The target was an HTH arsR-type domain-containing protein from Chloroflexota.

Target sequence: MPVPSLDELSLLHERVCKAVGEPRRIQILYALDARPHNVSELAEALGLPQSTVSRHLTILRQSSLVVAQRSGSSITYSLADGGIIEVLDRMRRVLRDALSRQPSLVG

Starting nanobody (VHH), numbered sequentially along its chain: QLQLVESGGGLVQAGGSLRLSCTASGSTGDMGWFRQGPGKEREFVAVIEASGGNTYYVDSVKGRFTISRDNAKNTLYLQMNSLKSEDTAVYYCAAGNPEDRSYHNYWGKGTRVTVSS

The predicted pose of the binder on its target:
Amino acid sequence: MPVPSLDELSLLHERVCKAVGEPRRIQILYALDARPHNVSELAEALGLPQSTVSRHLTILRQSSLVVAQRSGSSITYSLADGGIIEVLDRMRRVLRDALSRQPSLVG
Amino acid sequence: QLQLVESGGGLVQAGGSLRLSCTASGSTGDMGWFRQGPGKEREFVAVIEASGGNTYYVDSVKGRFTISRDNAKNTLYLQMNSLKSEDTAVYYCAAGNPEDRSYHNYWGKGTRVTVSS
């Protein structure tokens, strides 16, 4: 398998890696995996100000990781592709396995 | 406890430019700009993230506005070019603290930008 081109990896970085590089955006993605939410529901579920959630949702929507659907005066957000959760789950497993190899962290 | 002080607002003709500044009293996490137009809800404008310096903009300002920060001066900037009447708003500086970059937002009192046709 050849190494992917820098052009492809730069696009991956711009569209996905930047978006998921913020723990609060990861939390939002997991909340939306459970069910769609509006801004106030996410803010309540995560203990965050609505302005913080709204900022992160704008970023996630521009990264094509969530979609927004207007219903009257309310906007409901959902995952664009559940595949992002599979990626995040695998990343968390990689981290957990790496930490288990560090004797200072094994109690 | 963290204080944010905005400056640089004013009256400008459509097509013109303004540069907003926001000075923080101490170290911050992410820093950004929000705005509230007449009769509208406060909306996100731009953010520069503390980690990596990533910048994001609301679609309506992409290509016209540029966010930047000078960490040595604890100062955030918003260069606003090609201003439109729709950009008329009170602009608010917002910041997270260094330990939880976006958990607790701090806000300035705002600076008014009026774009005349």

All structures here were computed, and every verdict on binding is a prediction drawn from them, not a measurement.

## Trial 1: V47→D

Predicted binding to the target fell sharply after V47→D. The binder's V47 had rested against target R55, and with aspartate there, no reliable complex could be modelled. An acid beside an arginine can look attractive, but this site probably needed a nonpolar surface, and burying a charge is costly. The starting sequence remained the working design.

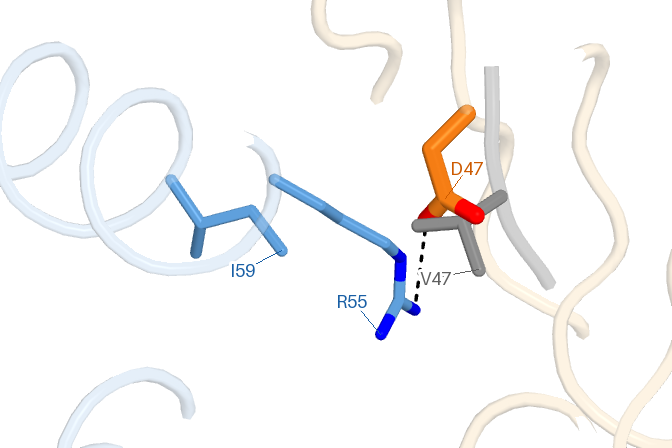
V47→D near target R55 and I59, with the old side chain in gray, the new one in orange and target residues in blue. Only one of the repeated predictions is pictured each time, with dashes for its possible hydrogen bonds; only those that persist from model to model count as bonds in the text.

## Trial 2: R101→P

The mutation R101→P raised the binder's predicted affinity. It removed a salt bridge to target E22, and the proline made no lasting contact of its own, but the binder's neighbouring S102 gained a hydrogen bond to E22. Proline restricts the backbone, so it may have held the loop in a shape worth more than the lost charge pair. This variant became the working design.

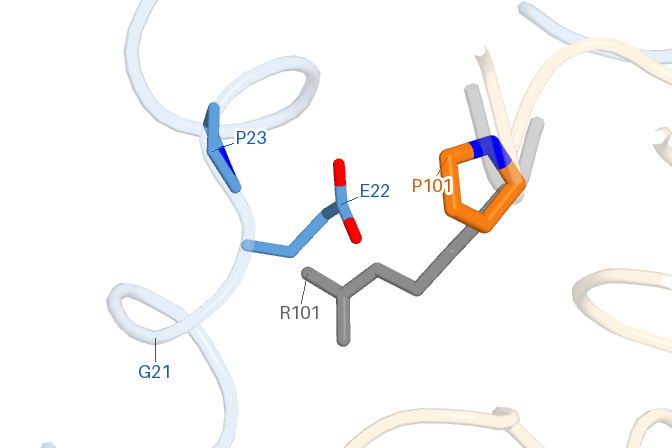
R101→P beside target G21, E22 and P23.

## Trial 3: Y103→A

Against the working design, Y103→A was predicted to make a better binder. The tyrosine had lain against target L48 and P49, whereas alanine only grazed L48 and T52. Elsewhere, the binder's E49 gained a salt bridge to target R55, and its S102 a backbone hydrogen bond to target H56. Removing the ring perhaps let the binder settle closer, and A103 was carried forward.

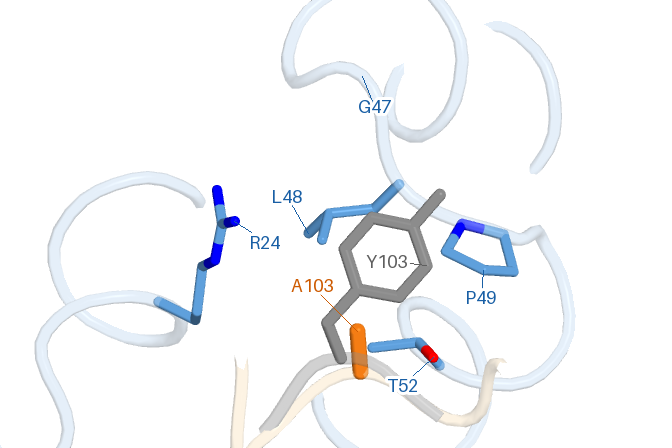
Y103→A among target R24, L48, P49 and T52.

## Trial 4: A103→I

Given A103→I, the variant was expected to bind far less well than the working design. Alanine's light touch on target L48 and T52 suggested room to spare, yet isoleucine left the binder without a convincing placement. Its larger, branched side chain may not have fitted the loop as it then stood.

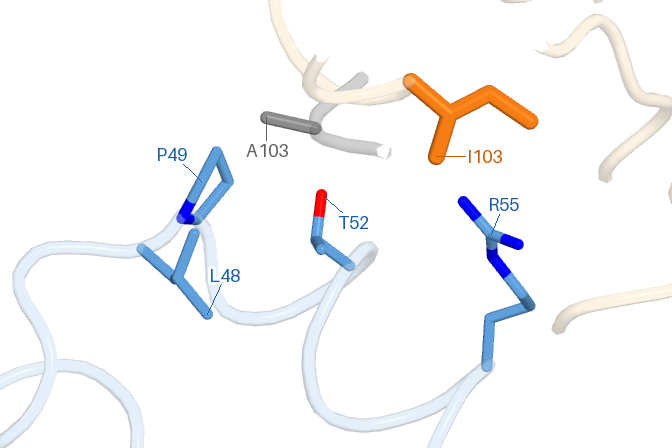
A103→I laid onto the earlier design's pose, near target L48, P49, T52 and R55.

## Trial 5: D100→E

Modelled binding was about the same after D100→E. The binder's aspartate had formed a salt bridge with target R24, while the longer glutamate kept the charge but found no stable partner. That bridge therefore seemed to contribute little, as is common for charge pairs exposed to water. The working design kept D100.

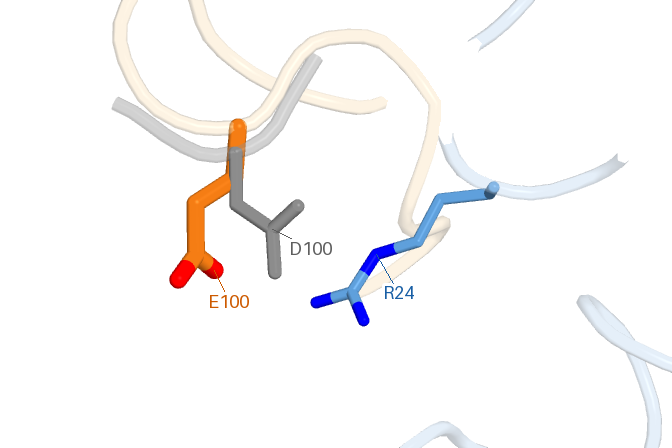
D100→E next to target R24.

## Trial 6: E49→Q

The mutation E49→Q greatly lowered predicted affinity. The binder's E49 had sat close to the like charge of target E22, but it also formed salt bridges with target R25 and R55. Glutamine has nearly the same shape without the charge, and it yielded no dependable complex. Attraction to the arginines apparently outweighed any repulsion, and E49 stayed.

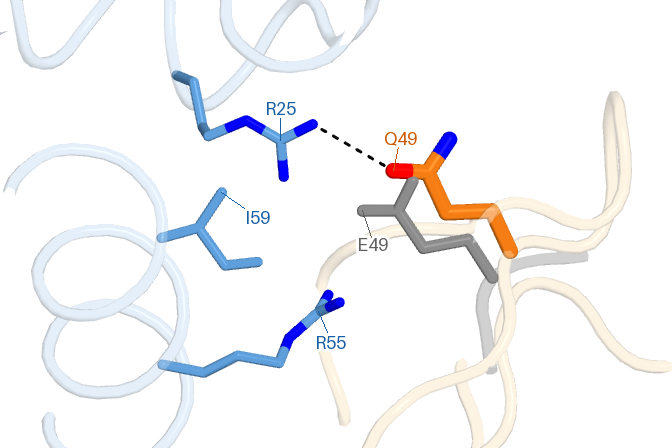
E49→Q with target R25, R55 and I59.

## Trial 7: V47→I

Compared with the working design, V47→I was predicted to give a much poorer binder. Valine had packed against target R55, and adding a single carbon left the binding arrangement uncertain. Together with the aspartate result, this suggested a snug site that was sensitive to size as well as polarity.

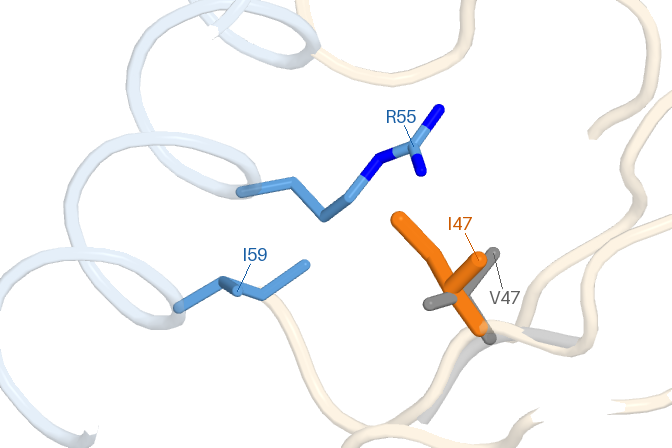
V47→I superimposed on the earlier design's pose, beside target R55 and I59.

## Trial 8: H104→Y

With H104→Y, binding was expected to fall far short of the working design's. Both residues made a backbone hydrogen bond to target T52, and both hydrogen-bonded to and leaned on target R55. Only the packing against T52 disappeared. The larger ring may have fitted less well, but the contacts did not fully explain so large a drop.

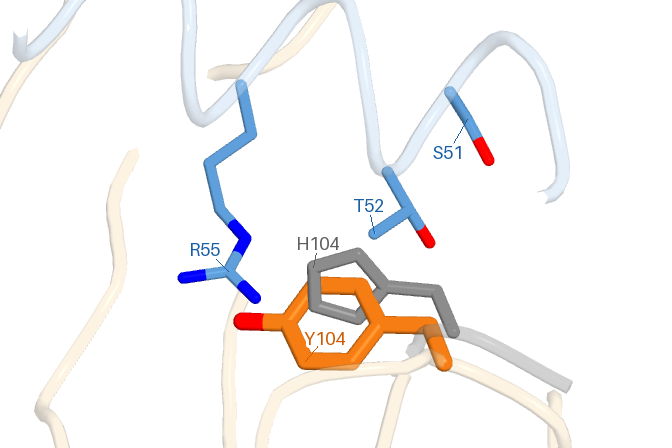
H104→Y alongside target S51, T52 and R55.

## Trial 9: D30→Y

Computed binding was much reduced after D30→Y. Like E49, the binder's D30 had formed a salt bridge with target R55 despite lying near target E22. The tyrosine variant had no trustworthy position on the target. Losing the charge, adding a bulky ring, or both could have been responsible.

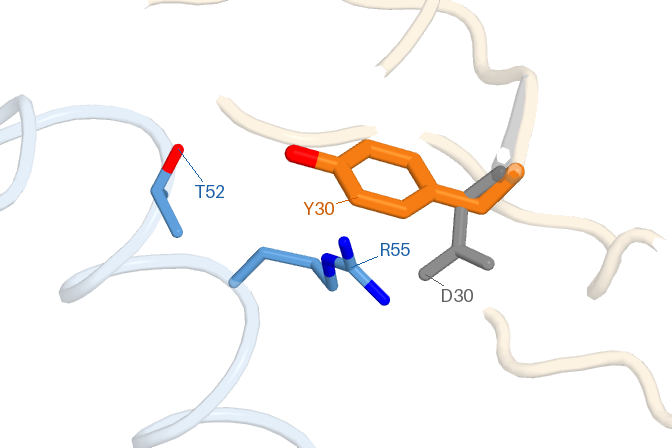
D30→Y placed on the earlier design's pose, near target T52 and R55.

## Trial 10: Y56→W

The mutation Y56→W cut predicted affinity steeply. The binder's Y56 had rested on target I59, a natural nonpolar partner for an aromatic ring. Tryptophan is also aromatic, but no well-defined complex emerged with it, possibly because its wider double ring could not occupy the same space.

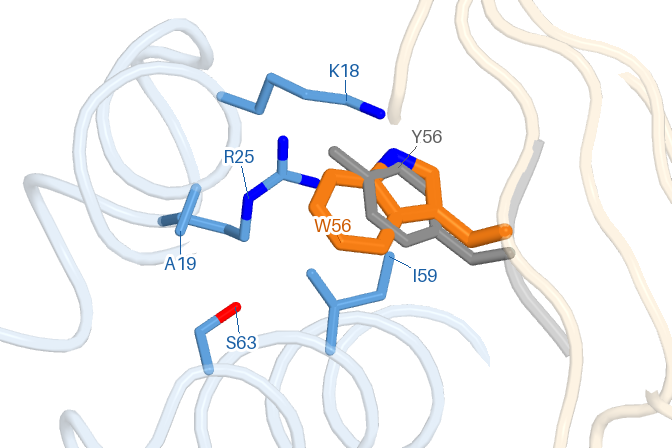
Y56→W amid target K18, A19, R25 and I59.

## Trial 11: S102→G/A103→V

Against the working design, S102→G/A103→V was predicted to produce a stronger binder. Glycine gave up serine's hydrogen bond to target E22 and its backbone bond to target R55, keeping the backbone bond to H56. Valine packed against target R24, L48 and P49, where alanine had hardly reached the surface, and the binder's D30 gained packing against R55.

Glycine's flexibility may have helped seat a branched side chain where isoleucine had fared badly, or valine may simply have been a better size. Neither mutation was tried alone, so neither could take the credit. Both entered the working design.

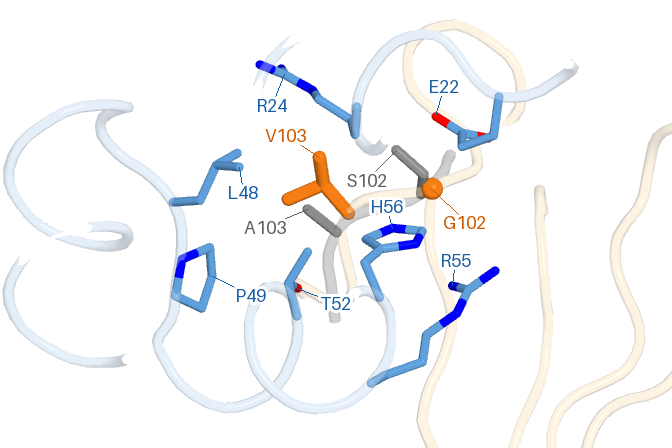
S102→G/A103→V with target E22, R24, L48, P49, R55 and H56.

## Trial 12: H104→F

Given H104→F, the variant was expected to trail the working design in binding by a wide margin. Phenylalanine still lay against target R55 but lost histidine's hydrogen bonds to T52 and R55. The binder's D30 also lost its hold on R55, and its F34 left target S51. New contacts from binder Y56 to target K18 and R25 did not compensate, and the spread of changes suggested that the binder had shifted.

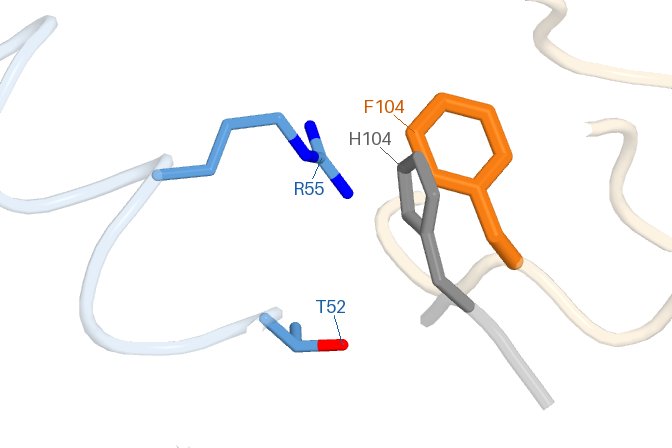
H104→F next to target T52 and R55.

## Trial 13: G102→W

Predicted binding dropped heavily after G102→W. The binder's glycine had made a backbone hydrogen bond to target H56, whereas the tryptophan variant could not be placed with confidence. Where a backbone approaches the target this closely, there is probably little room for the largest side chain.

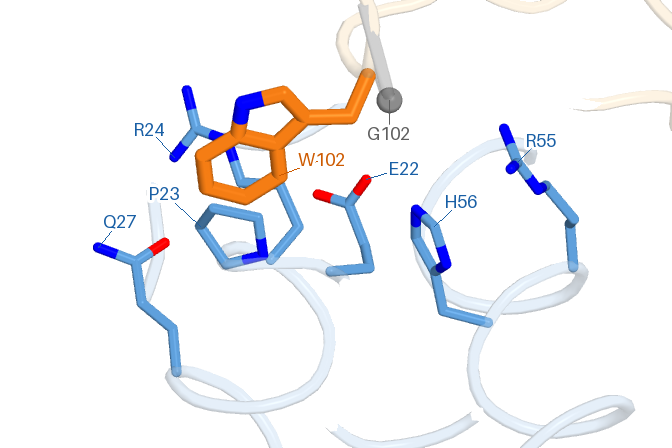
G102→W laid over the earlier design's pose, among target E22, P23, R24 and H56.

## Trial 14: G102→H

The mutation G102→H lowered modelled affinity by a large amount. Histidine kept the backbone hydrogen bond to target H56, added one to R55, and both touched and hydrogen-bonded to E22. Meanwhile, the binder's D30 lost its packing against R55. Extra contacts need not mean a better fit, and making room for the ring may have strained the loop.

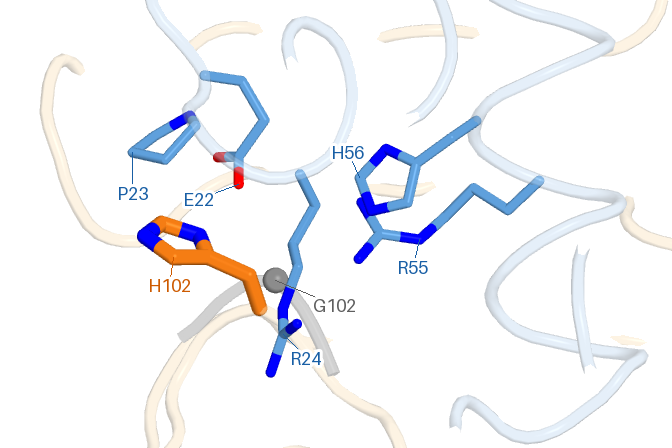
G102→H near target E22, R24, R55 and H56.

## Trial 15: Y56→R

Relative to the working design, Y56→R was predicted to leave a far weaker binder. The mutation removed the ring that had covered target I59, and no credible bound arrangement was found. A positive charge was probably unwelcome near target R25 and R55. Since neutral tryptophan had also done poorly, tyrosine's shape likely mattered too.

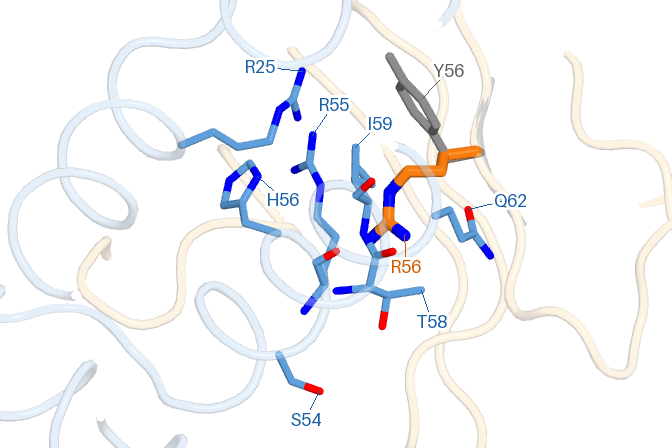
Y56→R set onto the earlier design's pose, with target R25, R55, I59 and Q62.

## Trial 16: H104→V

With H104→V, the variant was expected to bind much more weakly than the working design. Histidine had engaged target T52 and R55, while valine gave no reliable model of the complex. Tyrosine, phenylalanine and valine had now all fallen short, suggesting that the site favored histidine's combination of a compact ring and hydrogen bonding.

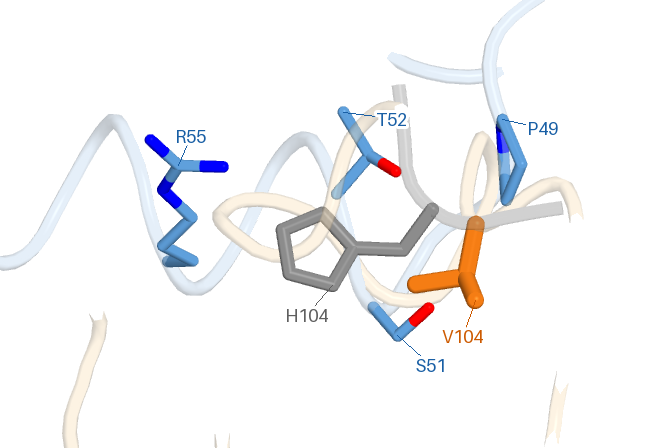
H104→V overlaid on the earlier design's pose, beside target P49, S51, T52 and R55.

## Trial 17: G102→D

Computed binding was greatly weakened after G102→D. In place of glycine's backbone bond to target H56, aspartate formed a salt bridge with target R24 and hydrogen bonds to R55 and H56, but pressed against the like-charged E22. The binder's V103 lost its packing against R24 and L48, and its D30 lost packing against R55. As with tryptophan and histidine, a side chain here seemed to cost more than it gained.

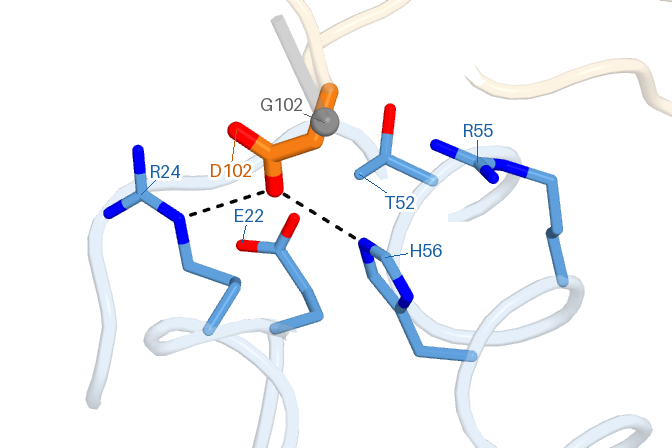
G102→D among target E22, R24, R55 and H56.

## Trial 18: N105→L

The mutation N105→L sharply reduced predicted affinity. In the working design, asparagine only brushed target P49, and leucine made no persistent contact. The binder's G102 gained a backbone hydrogen bond to target R55, but its D30 lost packing against R55 and its D59 lost a salt bridge to target R61. The damage thus appeared indirect, perhaps through a change in how the binder sat, and N105 was retained.

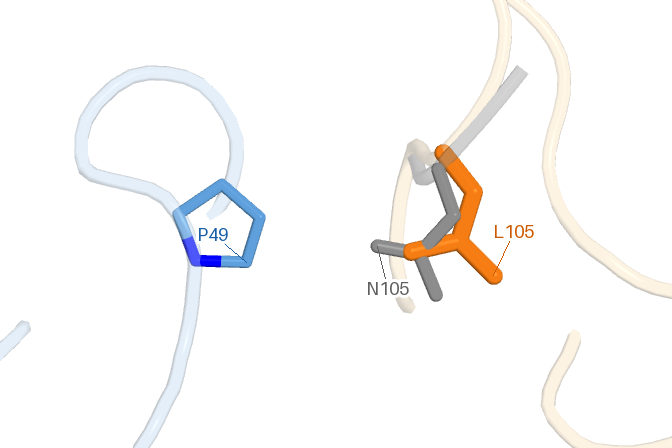
N105→L beside target P49.

## The resulting design

The best design overall came from trial 11 and carried R101→P/S102→G/Y103→V relative to the start. It was predicted to bind far better than the starting nanobody, with a confidently modelled interface.

Final sequence: QLQLVESGGGLVQAGGSLRLSCTASGSTGDMGWFRQGPGKEREFVAVIEASGGNTYYVDSVKGRFTISRDNAKNTLYLQMNSLKSEDTAVYYCAAGNPEDPGVHNYWGKGTRVTVSS

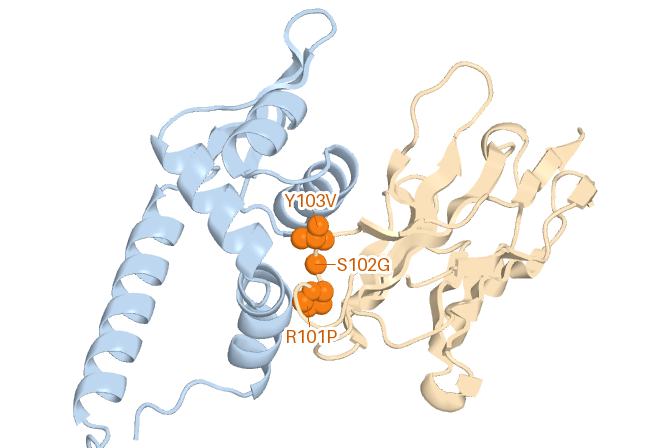
The whole final complex, with the target in pale blue, the binder in pale orange and the side chains that differ from the start as orange spheres.

## What the target wants from a binder

The predictions favored a binder built around target R55. That meant acids at binder positions 30 and 49 to pair with it, with E49 also reaching target R25, a valine at 47 to pack against it, and a histidine at 104 to engage both R55 and target T52. Tyrosine was preferred at binder position 56, against target I59. Around this core, binder F34 and W107 met target S51, binder F44 met target R55 and T58, and binder D59 met target R61 and Q62, although these positions were never varied.

In the binder's loop, the predictions favored proline at 101, followed by glycine at 102 together with valine at 103, which put the backbone against target H56 and a modest nonpolar group against target R24, L48 and P49. Either acid served at 100. They disfavored removing the charge at 30 or 49, adding bulk or charge at 47, 56 or 102, replacing H104, and putting leucine at 105. Even mutations that added contacts were predicted to bind worse when the packing around target R55 was disturbed.